# Mutational analysis of a nanobody designed against Sec3

The starting design is a 118-residue nanobody (VHH) that lies against a helical surface of an exocyst complex component Sec3 coiled-coil domain-containing protein from Pentapetalae. All structures and effects on binding described here come from computational prediction, not from laboratory measurement.

Target sequence: MKYSYVMGIGEAEAFSERLKRELQALEAANVHAILETEPIVEEVLRGLDTAMNCVDDMEEWLGIFNVKLRHMREDLQSIETRNNKLEMQSVNNKSLIEELDKLLERLNIPAEYSAILTGGSFDEASMVKAIEACEWLSGALCGLVVPNLDPIFANMRAVKEKKGELEILKVSFVQRASEFLTNYFASLVDFMLNDKSYFSRV

Starting nanobody: QVQLVESGGGLVQAGGSLRLSCAASGSTSDIVNMGWYRQAPGKERELVAAINIDSGSTYYADSVKGRFTISRDNAKNTVYLQMNSLKPEDTAVYYCAALLRGSSGVYWGQGTQVTVSS

Modelled complex:
Amino acid sequence: MKYSYVMGIGEAEAFSERLKRELQALEAANVHAILETEPIVEEVLRGLDTAMNCVDDMEEWLGIFNVKLRHMREDLQSIETRNNKLEMQSVNNKSLIEELDKLLERLNIPAEYSAILTGGSFDEASMVKAIEACEWLSGALCGLVVPNLDPIFANMRAVKEKKGELEILKVSFVQRASEFLTNYFASLVDFMLNDKSYFSRV
Amino acid sequence: QVQLVESGGGLVQAGGSLRLSCAASGSTSDIVNMGWYRQAPGKERELVAAINIDSGSTYYADSVKGRFTISRDNAKNTVYLQMNSLKPEDTAVYYCAALLRGSSGVYWGQGTQVTVSS
């Protein structure tokens, strides 16, 4: 079906004016739509600006937190270094104490030797035990003399006291033994003089 | 338990004399020997003189023979050290010591300072 349409001059003008009014109405509706969305866009932009400010605040806080964590790590490393030094000193002190304990144990006089050296008879059986005690004491005193004694231990009070104890034990025994021998020889001389005197009368 | 109390220390000029005392108290019946030690600054503790309580036998270190005399008072459990012709090298802290019968150790006094000025 062909559209044959002949417009008079008046009809063409009327149609043109109607199209112009429809175009103007559509432009006005577009302007109105744009104006209605502007407050919404502004509110979104304000929201985005607020969100960006919060992110900046969080970034600043994280920066401060990172600095504090770094300082804490440095402090922990300093404490660890100091603790390692103290542990080494403690191990060295423990080793020194152990060596001193071994030395003092080796120098602890057996009770049987102490009894013989401070008292006891000078009969033949006791003399064998006394010789053993003297050998022990001689060895102990020899071990307390530099170079046989580590100079670190030589200045310790416990070692000085033990050395003194062993020395007076030696002196005590030598005094008793010397007195016994003096009395024994004096008795022999008296016996020989009395025996000689008795026989010469006969 | 034996307690030893020294006395008699002090300052004296070279060539002078001092007499030290050591009184023993407590369980003294088992004392076999008493003696005097000395310790000068920076030196080892040295046995100077000792006396056997029963027999009276004496011992002297070579450095003090003829100058020092150790003696005892049997009634009082007291020993004395008479120090004559004192020299500056005799300057030391002097300690009394007591050895007990069968003991593994020795009882020590607190020490008394002897200073000999030149």

Residues are numbered sequentially along each chain, not by an antibody scheme. Most of the interface follows the target helix from Glu161 to Glu179. Toward one end, the nanobody's framework residues Tyr37 and Trp108 cover target Gly164, and its Glu44 forms a salt bridge with target Lys163. In the middle, Asn33 of CDR1 hydrogen-bonds to target Ser172 and Gln175, while CDR2 reaches the far end at target Glu179. CDR3 spans this helix and a neighbouring helical stretch carrying target Ser114 and Thr118.

Each mutant is made from, and compared with, the best design so far, called the incumbent. All mutations are in the nanobody.

## 1. Leu99→Phe

Leu99 in CDR3 nestles among target Thr118, Ile168 and Leu169. With phenylalanine here, predicted binding is greatly reduced. The mutant has no reliable pose, so its contacts cannot be read. The substitution keeps the hydrophobic character, which suggests a problem of shape: a rigid ring may not fit the space that leucine fills.

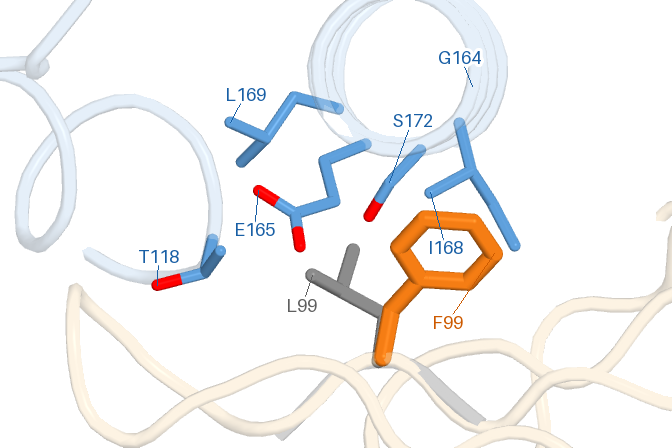
Leu99→Phe laid onto the incumbent's pose near target Thr118, Ile168 and Leu169, with the old side chain gray, the new one orange and target residues blue. Each close-up shows one of several predicted models, with close polar atoms joined by dashes; the discussion ignores those that don't recur across predictions.

## 2. Ile51→Phe

Ile51 in CDR2 only grazes target Gln175. Predicted binding is essentially unchanged, and the starting design remains the incumbent. Phe51 makes no consistent contact with the target. Elsewhere, nanobody Val32 settles against target Thr118, while hydrogen bonds from Asn33 to target Ser172 and from Ser57 to target Glu179 disappear. Position 51 probably contributes little directly.

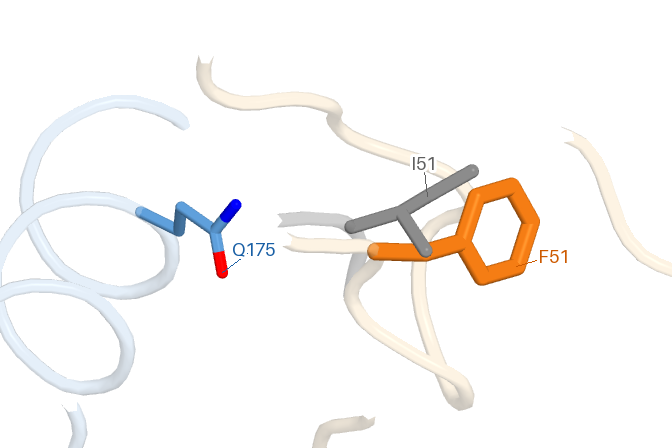
Ile51→Phe, shown with target Gln175.

## 3. Ser55→Phe

Ser55 in CDR2 hydrogen-bonds to target Glu179. The mutant is a better predicted binder and becomes the incumbent. Phe55 lies against target Arg176 and Glu179, and the hydrogen bonds that both Ser55 and Ser57 made to Glu179 are gone. Charged residues have nonpolar stems, and covering these with an aromatic ring plausibly gains more than is lost with hydrogen bonds that water can replace.

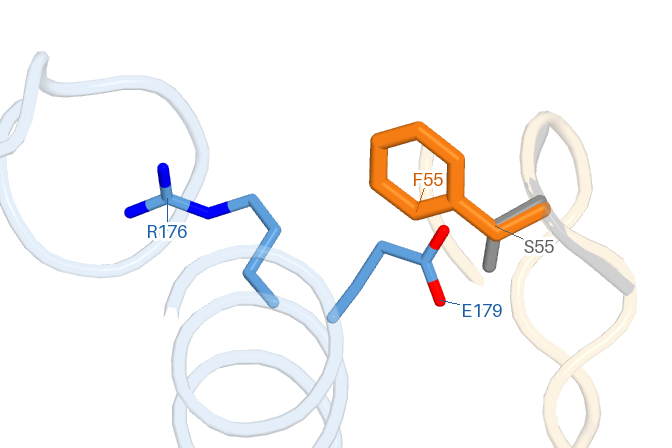
Ser55→Phe, shown with target Arg176 and Glu179.

## 4. Ser57→Pro

Ser57 in CDR2 rests against target Gln175 and hydrogen-bonds to it through the backbone. Predicted affinity decreases sharply, and no dependable binding mode emerges. Proline restricts the backbone, lacks an amide hydrogen and replaces a small polar side chain with a nonpolar ring. Any of these differences could disturb the close approach to Gln175.

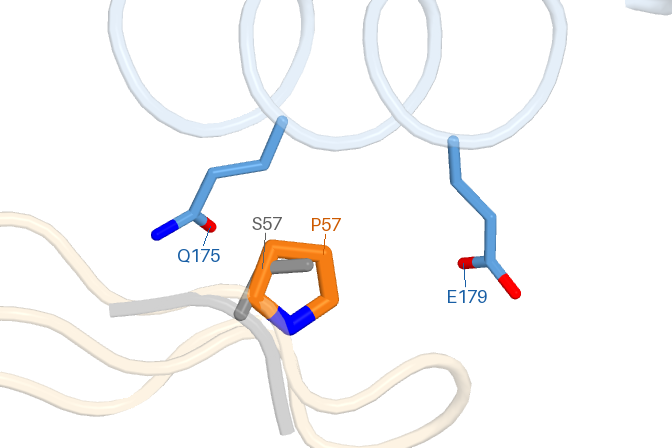
Ser57→Pro, shown with target Gln175 and Glu179.

## 5. Ser104→Gly and Val106→Ala

Both mutations shorten CDR3 side chains. Ser104 brushes target Ile109, Ser114, Lys162 and Glu165, and Val106 leans on Glu165. Predicted binding is improved, and both mutations are carried forward.

Gly104 has no persistent target contact, Ala106 still meets Glu165, and the backbone hydrogen bond from nanobody Ser103 to target Ser114 is lost. These contacts do not explain the gain. Smaller residues may let the loop settle with less strain, but neither mutation can be credited separately.

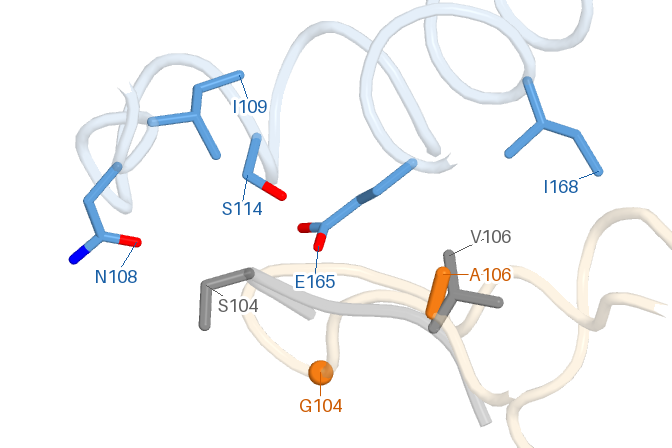
Ser104→Gly and Val106→Ala, shown with target Ile109, Ser114 and Glu165.

## 6. Val32→Leu

In the incumbent, Val32 of CDR1 sits against target Thr118. Predicted affinity is much lower with leucine, and the mutation is discarded. The nanobody cannot be placed with confidence. Leucine reaches farther than valine and branches differently, so it may shift CDR1 relative to the target.

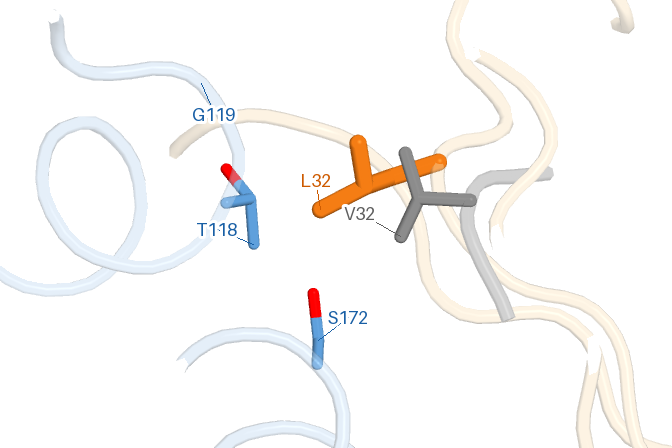
Val32→Leu, shown with target Thr118 and Ser172.

## 7. Asn52→Arg

Asn52 in CDR2 makes only marginal contact with target Gln175 and Arg176. The arginine mutant is a far poorer predicted binder. Its pose is uncertain, but limited room is a plausible cause, perhaps compounded by placing a positive charge near target Arg176. A light contact need not mean that there is space to fill.

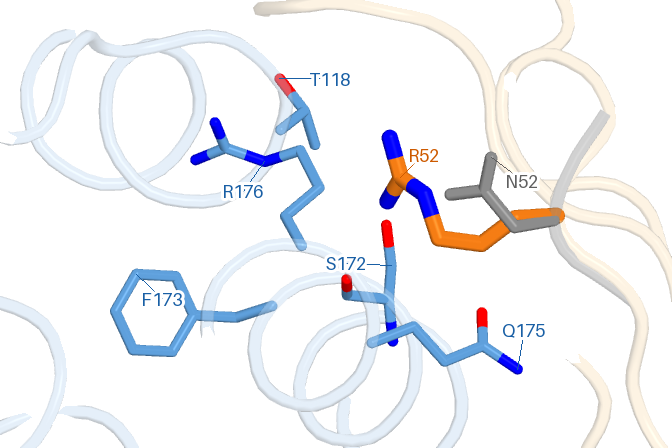
Asn52→Arg laid onto the incumbent's pose near target Ser172, Gln175 and Arg176.

## 8. Gly35→Glu and Ser57→Gln

Gly35 in CDR1 lies just within reach of target Ile168, while Ser57 holds target Gln175 by close contact and a backbone hydrogen bond. Together the mutations greatly reduce predicted binding, and the incumbent stands. No credible pose is obtained. Glutamate may bury a charge beside hydrophobic Ile168, and glutamine may crowd Gln175; their effects cannot be separated.

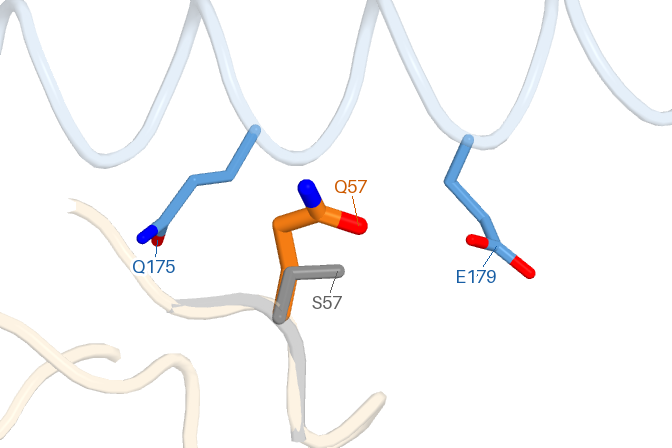
Ser57→Gln laid onto the incumbent's pose near target Gln175 and Glu179.

## 9. Tyr59→Phe and Gly102→Tyr

Tyr59 in CDR2 covers target Val171, and the backbone of Gly102 in CDR3 hydrogen-bonds to target Ser114 and Thr118. Predicted affinity decreases steeply, so neither mutation is kept. The arrangement of the complex is unresolved. Position 59 loses only a hydroxyl, whereas position 102 gains a whole ring where the backbone approaches the target. The latter seems more disruptive, although the pair does not establish this.

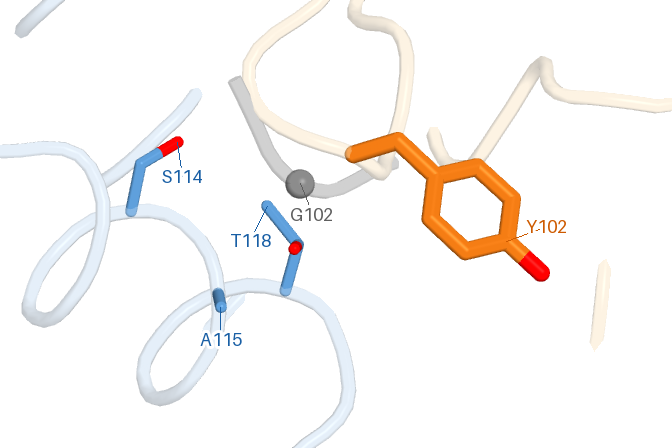
Gly102→Tyr laid onto the incumbent's pose near target Ser114, Ala115 and Thr118.

## 10. Val32→Ile and Asn52→Phe

Val32 contacts target Thr118, and Asn52 skims target Gln175 and Arg176. This mutant's predicted affinity is far lower than the incumbent's. It has no well-defined pose. Both positions have already responded badly to larger residues, so added bulk at either could be responsible.

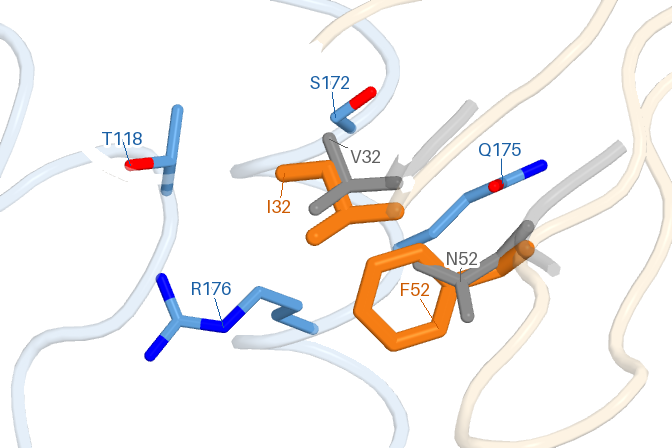
Val32→Ile and Asn52→Phe, shown with target Thr118, Gln175 and Arg176.

## 11. Asn33→Pro and Ala106→Val

Asn33 in CDR1 touches target Ile168 and hydrogen-bonds to target Ser172 and Gln175. Ala106, beside target Glu165, returns to its original valine. Predicted binding is strongly reduced, and the pair is rejected. No trustworthy placement results. Earlier designs accommodate Val106, so suspicion falls mainly on proline, which cannot reproduce the asparagine's side-chain hydrogen bonds, but its effect is not isolated.

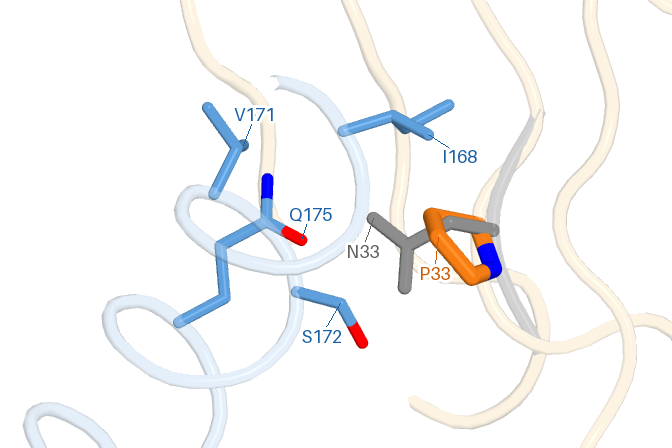
Asn33→Pro laid onto the incumbent's pose near target Ile168, Ser172 and Gln175.

## 12. Val32→Asn and Phe55→Gln

Val32 abuts target Thr118, and Phe55 lies across target Arg176 and Glu179. The double mutant is a much poorer predicted binder and is set aside. Its position on the target is ambiguous. Each mutation exchanges a nonpolar side chain for a polar amide, so lost hydrophobic contact at either site is a reasonable explanation.

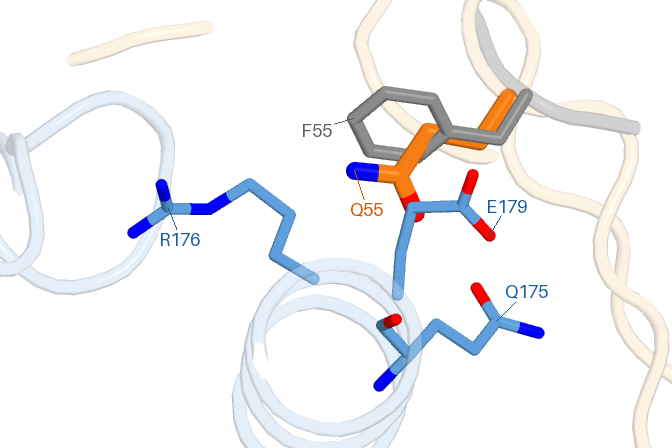
Phe55→Gln laid onto the incumbent's pose near target Gln175, Arg176 and Glu179.

## 13. Ser57→Ile

Ser57, the CDR2 residue whose backbone bonds to target Gln175, is now replaced by a branched hydrophobic residue. Predicted affinity decreases markedly, again without a reliable pose. Isoleucine retains the amide hydrogen that proline lacks, so that feature alone is not enough. Taken with the proline and glutamine mutants, this suggests that the position needs a small residue such as serine.

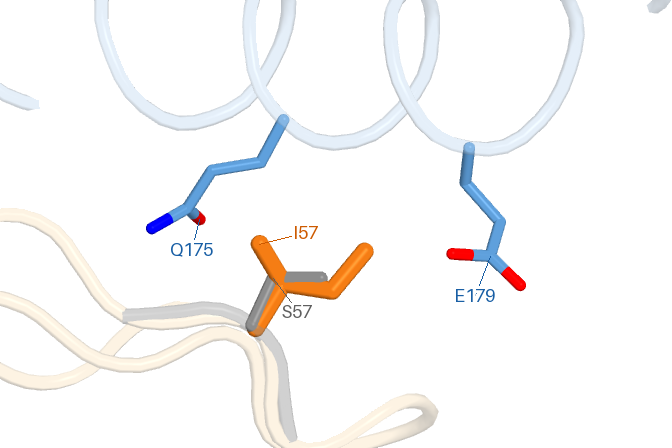
Ser57→Ile laid onto the incumbent's pose near target Gln175 and Glu179.

## 14. Gly102→Gln and Ser103→Tyr

In CDR3, Gly102 forms backbone hydrogen bonds with target Ser114 and Thr118, and Ser103 sits against target Ala111. Predicted binding is severely reduced, leaving the incumbent in place. No convincing complex is modelled. Larger side chains may hold the loop away from this helix. That reading also fits the earlier Gly102→Tyr mutant, although Gly102 changes alongside another residue in both cases.

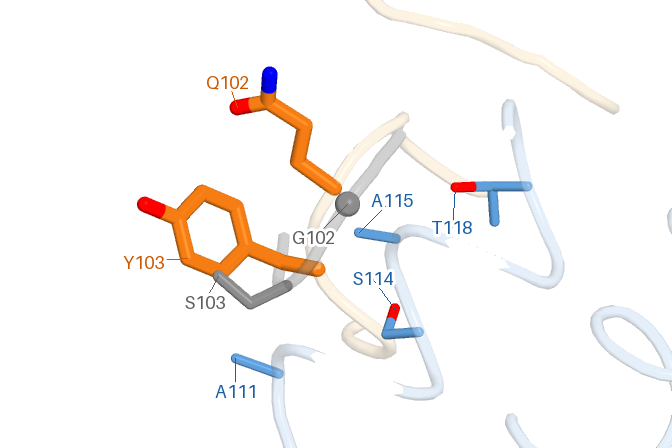
Gly102→Gln and Ser103→Tyr, shown with target Ala111, Ser114 and Thr118.

## 15. Ala50→Ile and Ala97→Pro

Ala50 in CDR2 scarcely reaches target Val171 and Gln175, and Ala97 in CDR3 has no lasting target contact. Predicted affinity increases, and this mutant becomes the incumbent.

Ile50 presses against target Ile168 and Val171, and Pro97 also meets Ile168. Nanobody Tyr37 gains contact with Ile168 and a hydrogen bond to target Glu167, while Asn33 loses its contact with Ile168. The likely benefit is fuller burial of this hydrophobic patch, which the alanines were too short to cover. The share due to each mutation is unknown.

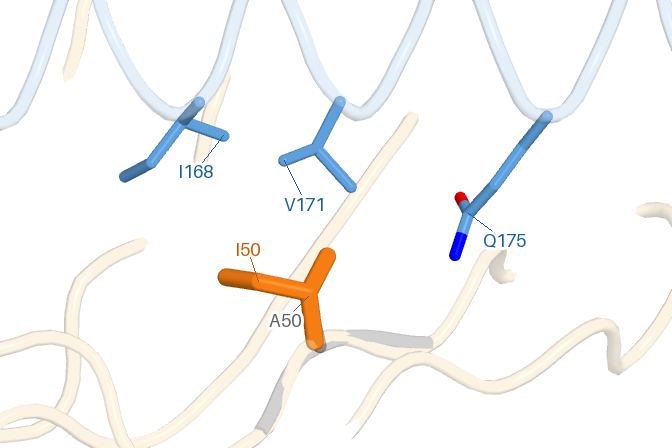
Ala50→Ile, shown with target Ile168, Val171 and Gln175.

## 16. Val32→Leu

This mutation is repeated in the new incumbent, where Val32 only lightly touches target Thr118 and Ser172. Predicted affinity is lower, though by less than in mutant 6, and valine is retained. Leu32 makes firmer contact with Thr118, but nanobody Asn33 no longer fits snugly against target Ser172, and Phe55 loses its contact with target Arg176 and Glu179. The longer side chain appears to gain a local contact by displacing others.

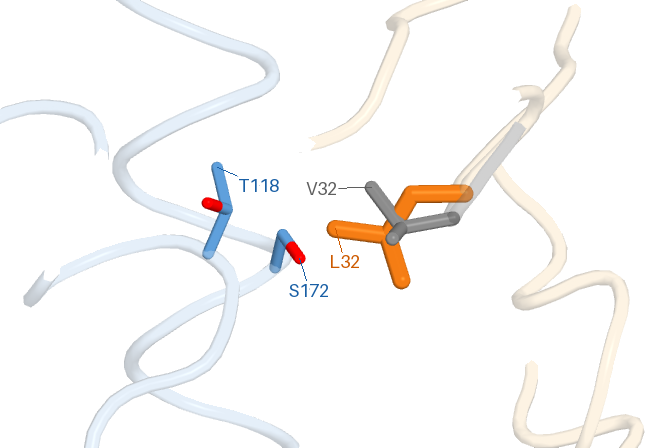
Val32→Leu, shown with target Thr118 and Ser172.

## 17. Phe55→Lys and Tyr59→Val

Both mutations remove CDR2 rings: Phe55 lies on target Arg176 and Glu179, and Tyr59 on target Val171. The result is a far poorer predicted binder, and the incumbent is kept.

Lys55 forms a salt bridge with Glu179 but gives up Arg176, while Val59 touches Val171 and target Gln175. Nanobody Asn33 loses its hydrogen bond to Gln175 and its close fit with target Ser172, and Ser57 loses its packing against Gln175. The salt bridge apparently cannot offset these losses, which could stem from either mutation.

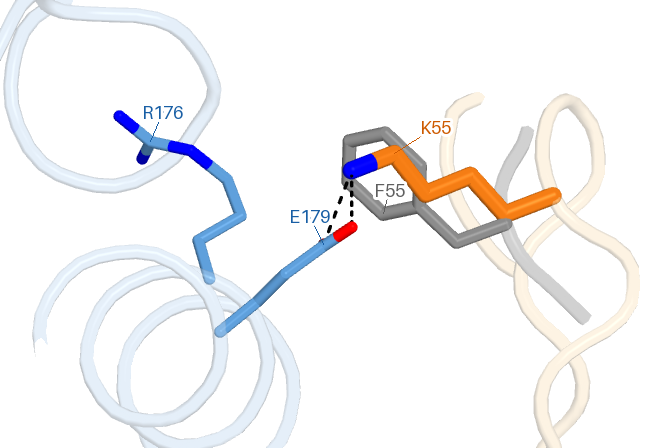
Phe55→Lys, shown with target Arg176 and Glu179.

## The final design

The best design overall is mutant 15, which carries Ala50→Ile, Ser55→Phe, Ala97→Pro, Ser104→Gly and Val106→Ala. Its predicted affinity is much higher than that of the starting design, and its interface is modelled with moderate confidence.

Final nanobody: QVQLVESGGGLVQAGGSLRLSCAASGSTSDIVNMGWYRQAPGKERELVAIINIDFGSTYYADSVKGRFTISRDNAKNTVYLQMNSLKPEDTAVYYCPALLRGSGGAYWGQGTQVTVSS

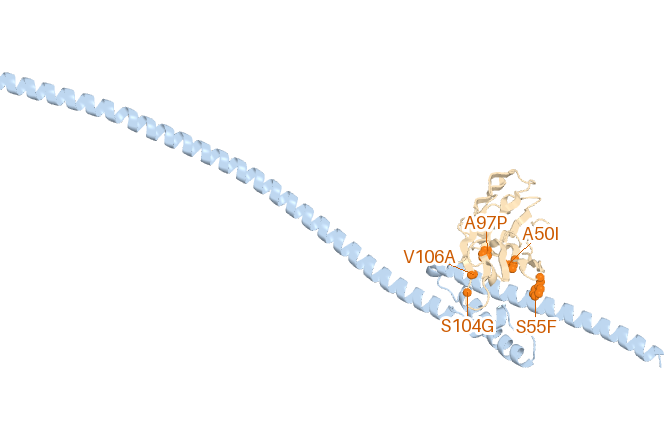
The final complex, with the target pale blue, the nanobody pale orange and side chains that differ from the start as orange spheres.

## What the target wants from a binder

The predictions favor close nonpolar coverage of target Ile168, Leu169 and Val171, supplied by the nanobody's Tyr37, Ile50, Tyr59, Pro97 and Leu99. Shape matters, since leucine is preferred to phenylalanine at position 99. Over target Arg176 and Glu179, an aromatic ring at position 55 is favored over a hydrogen-bonding serine.

Around this core, the predictions favor compact residues. Asn33 and Ser57 engage target Gln175, and Gly102 brings the CDR3 backbone to target Ser114 and Thr118. Glycine at 104 and alanine at 106 are favored as a pair. The framework completes the modelled interface, with Gln39 bonding to target Lys160, Glu44 pairing with target Lys163, and Trp108 covering target Glu161 and Gly164.

The changes to avoid are added bulk at nanobody positions 32, 52, 57 and 99, and proline at 57. Evidence from paired mutations also argues, less firmly, against replacing Asn33, Gly35 or Gly102, enlarging Ser103, or removing the rings at 55 and 59.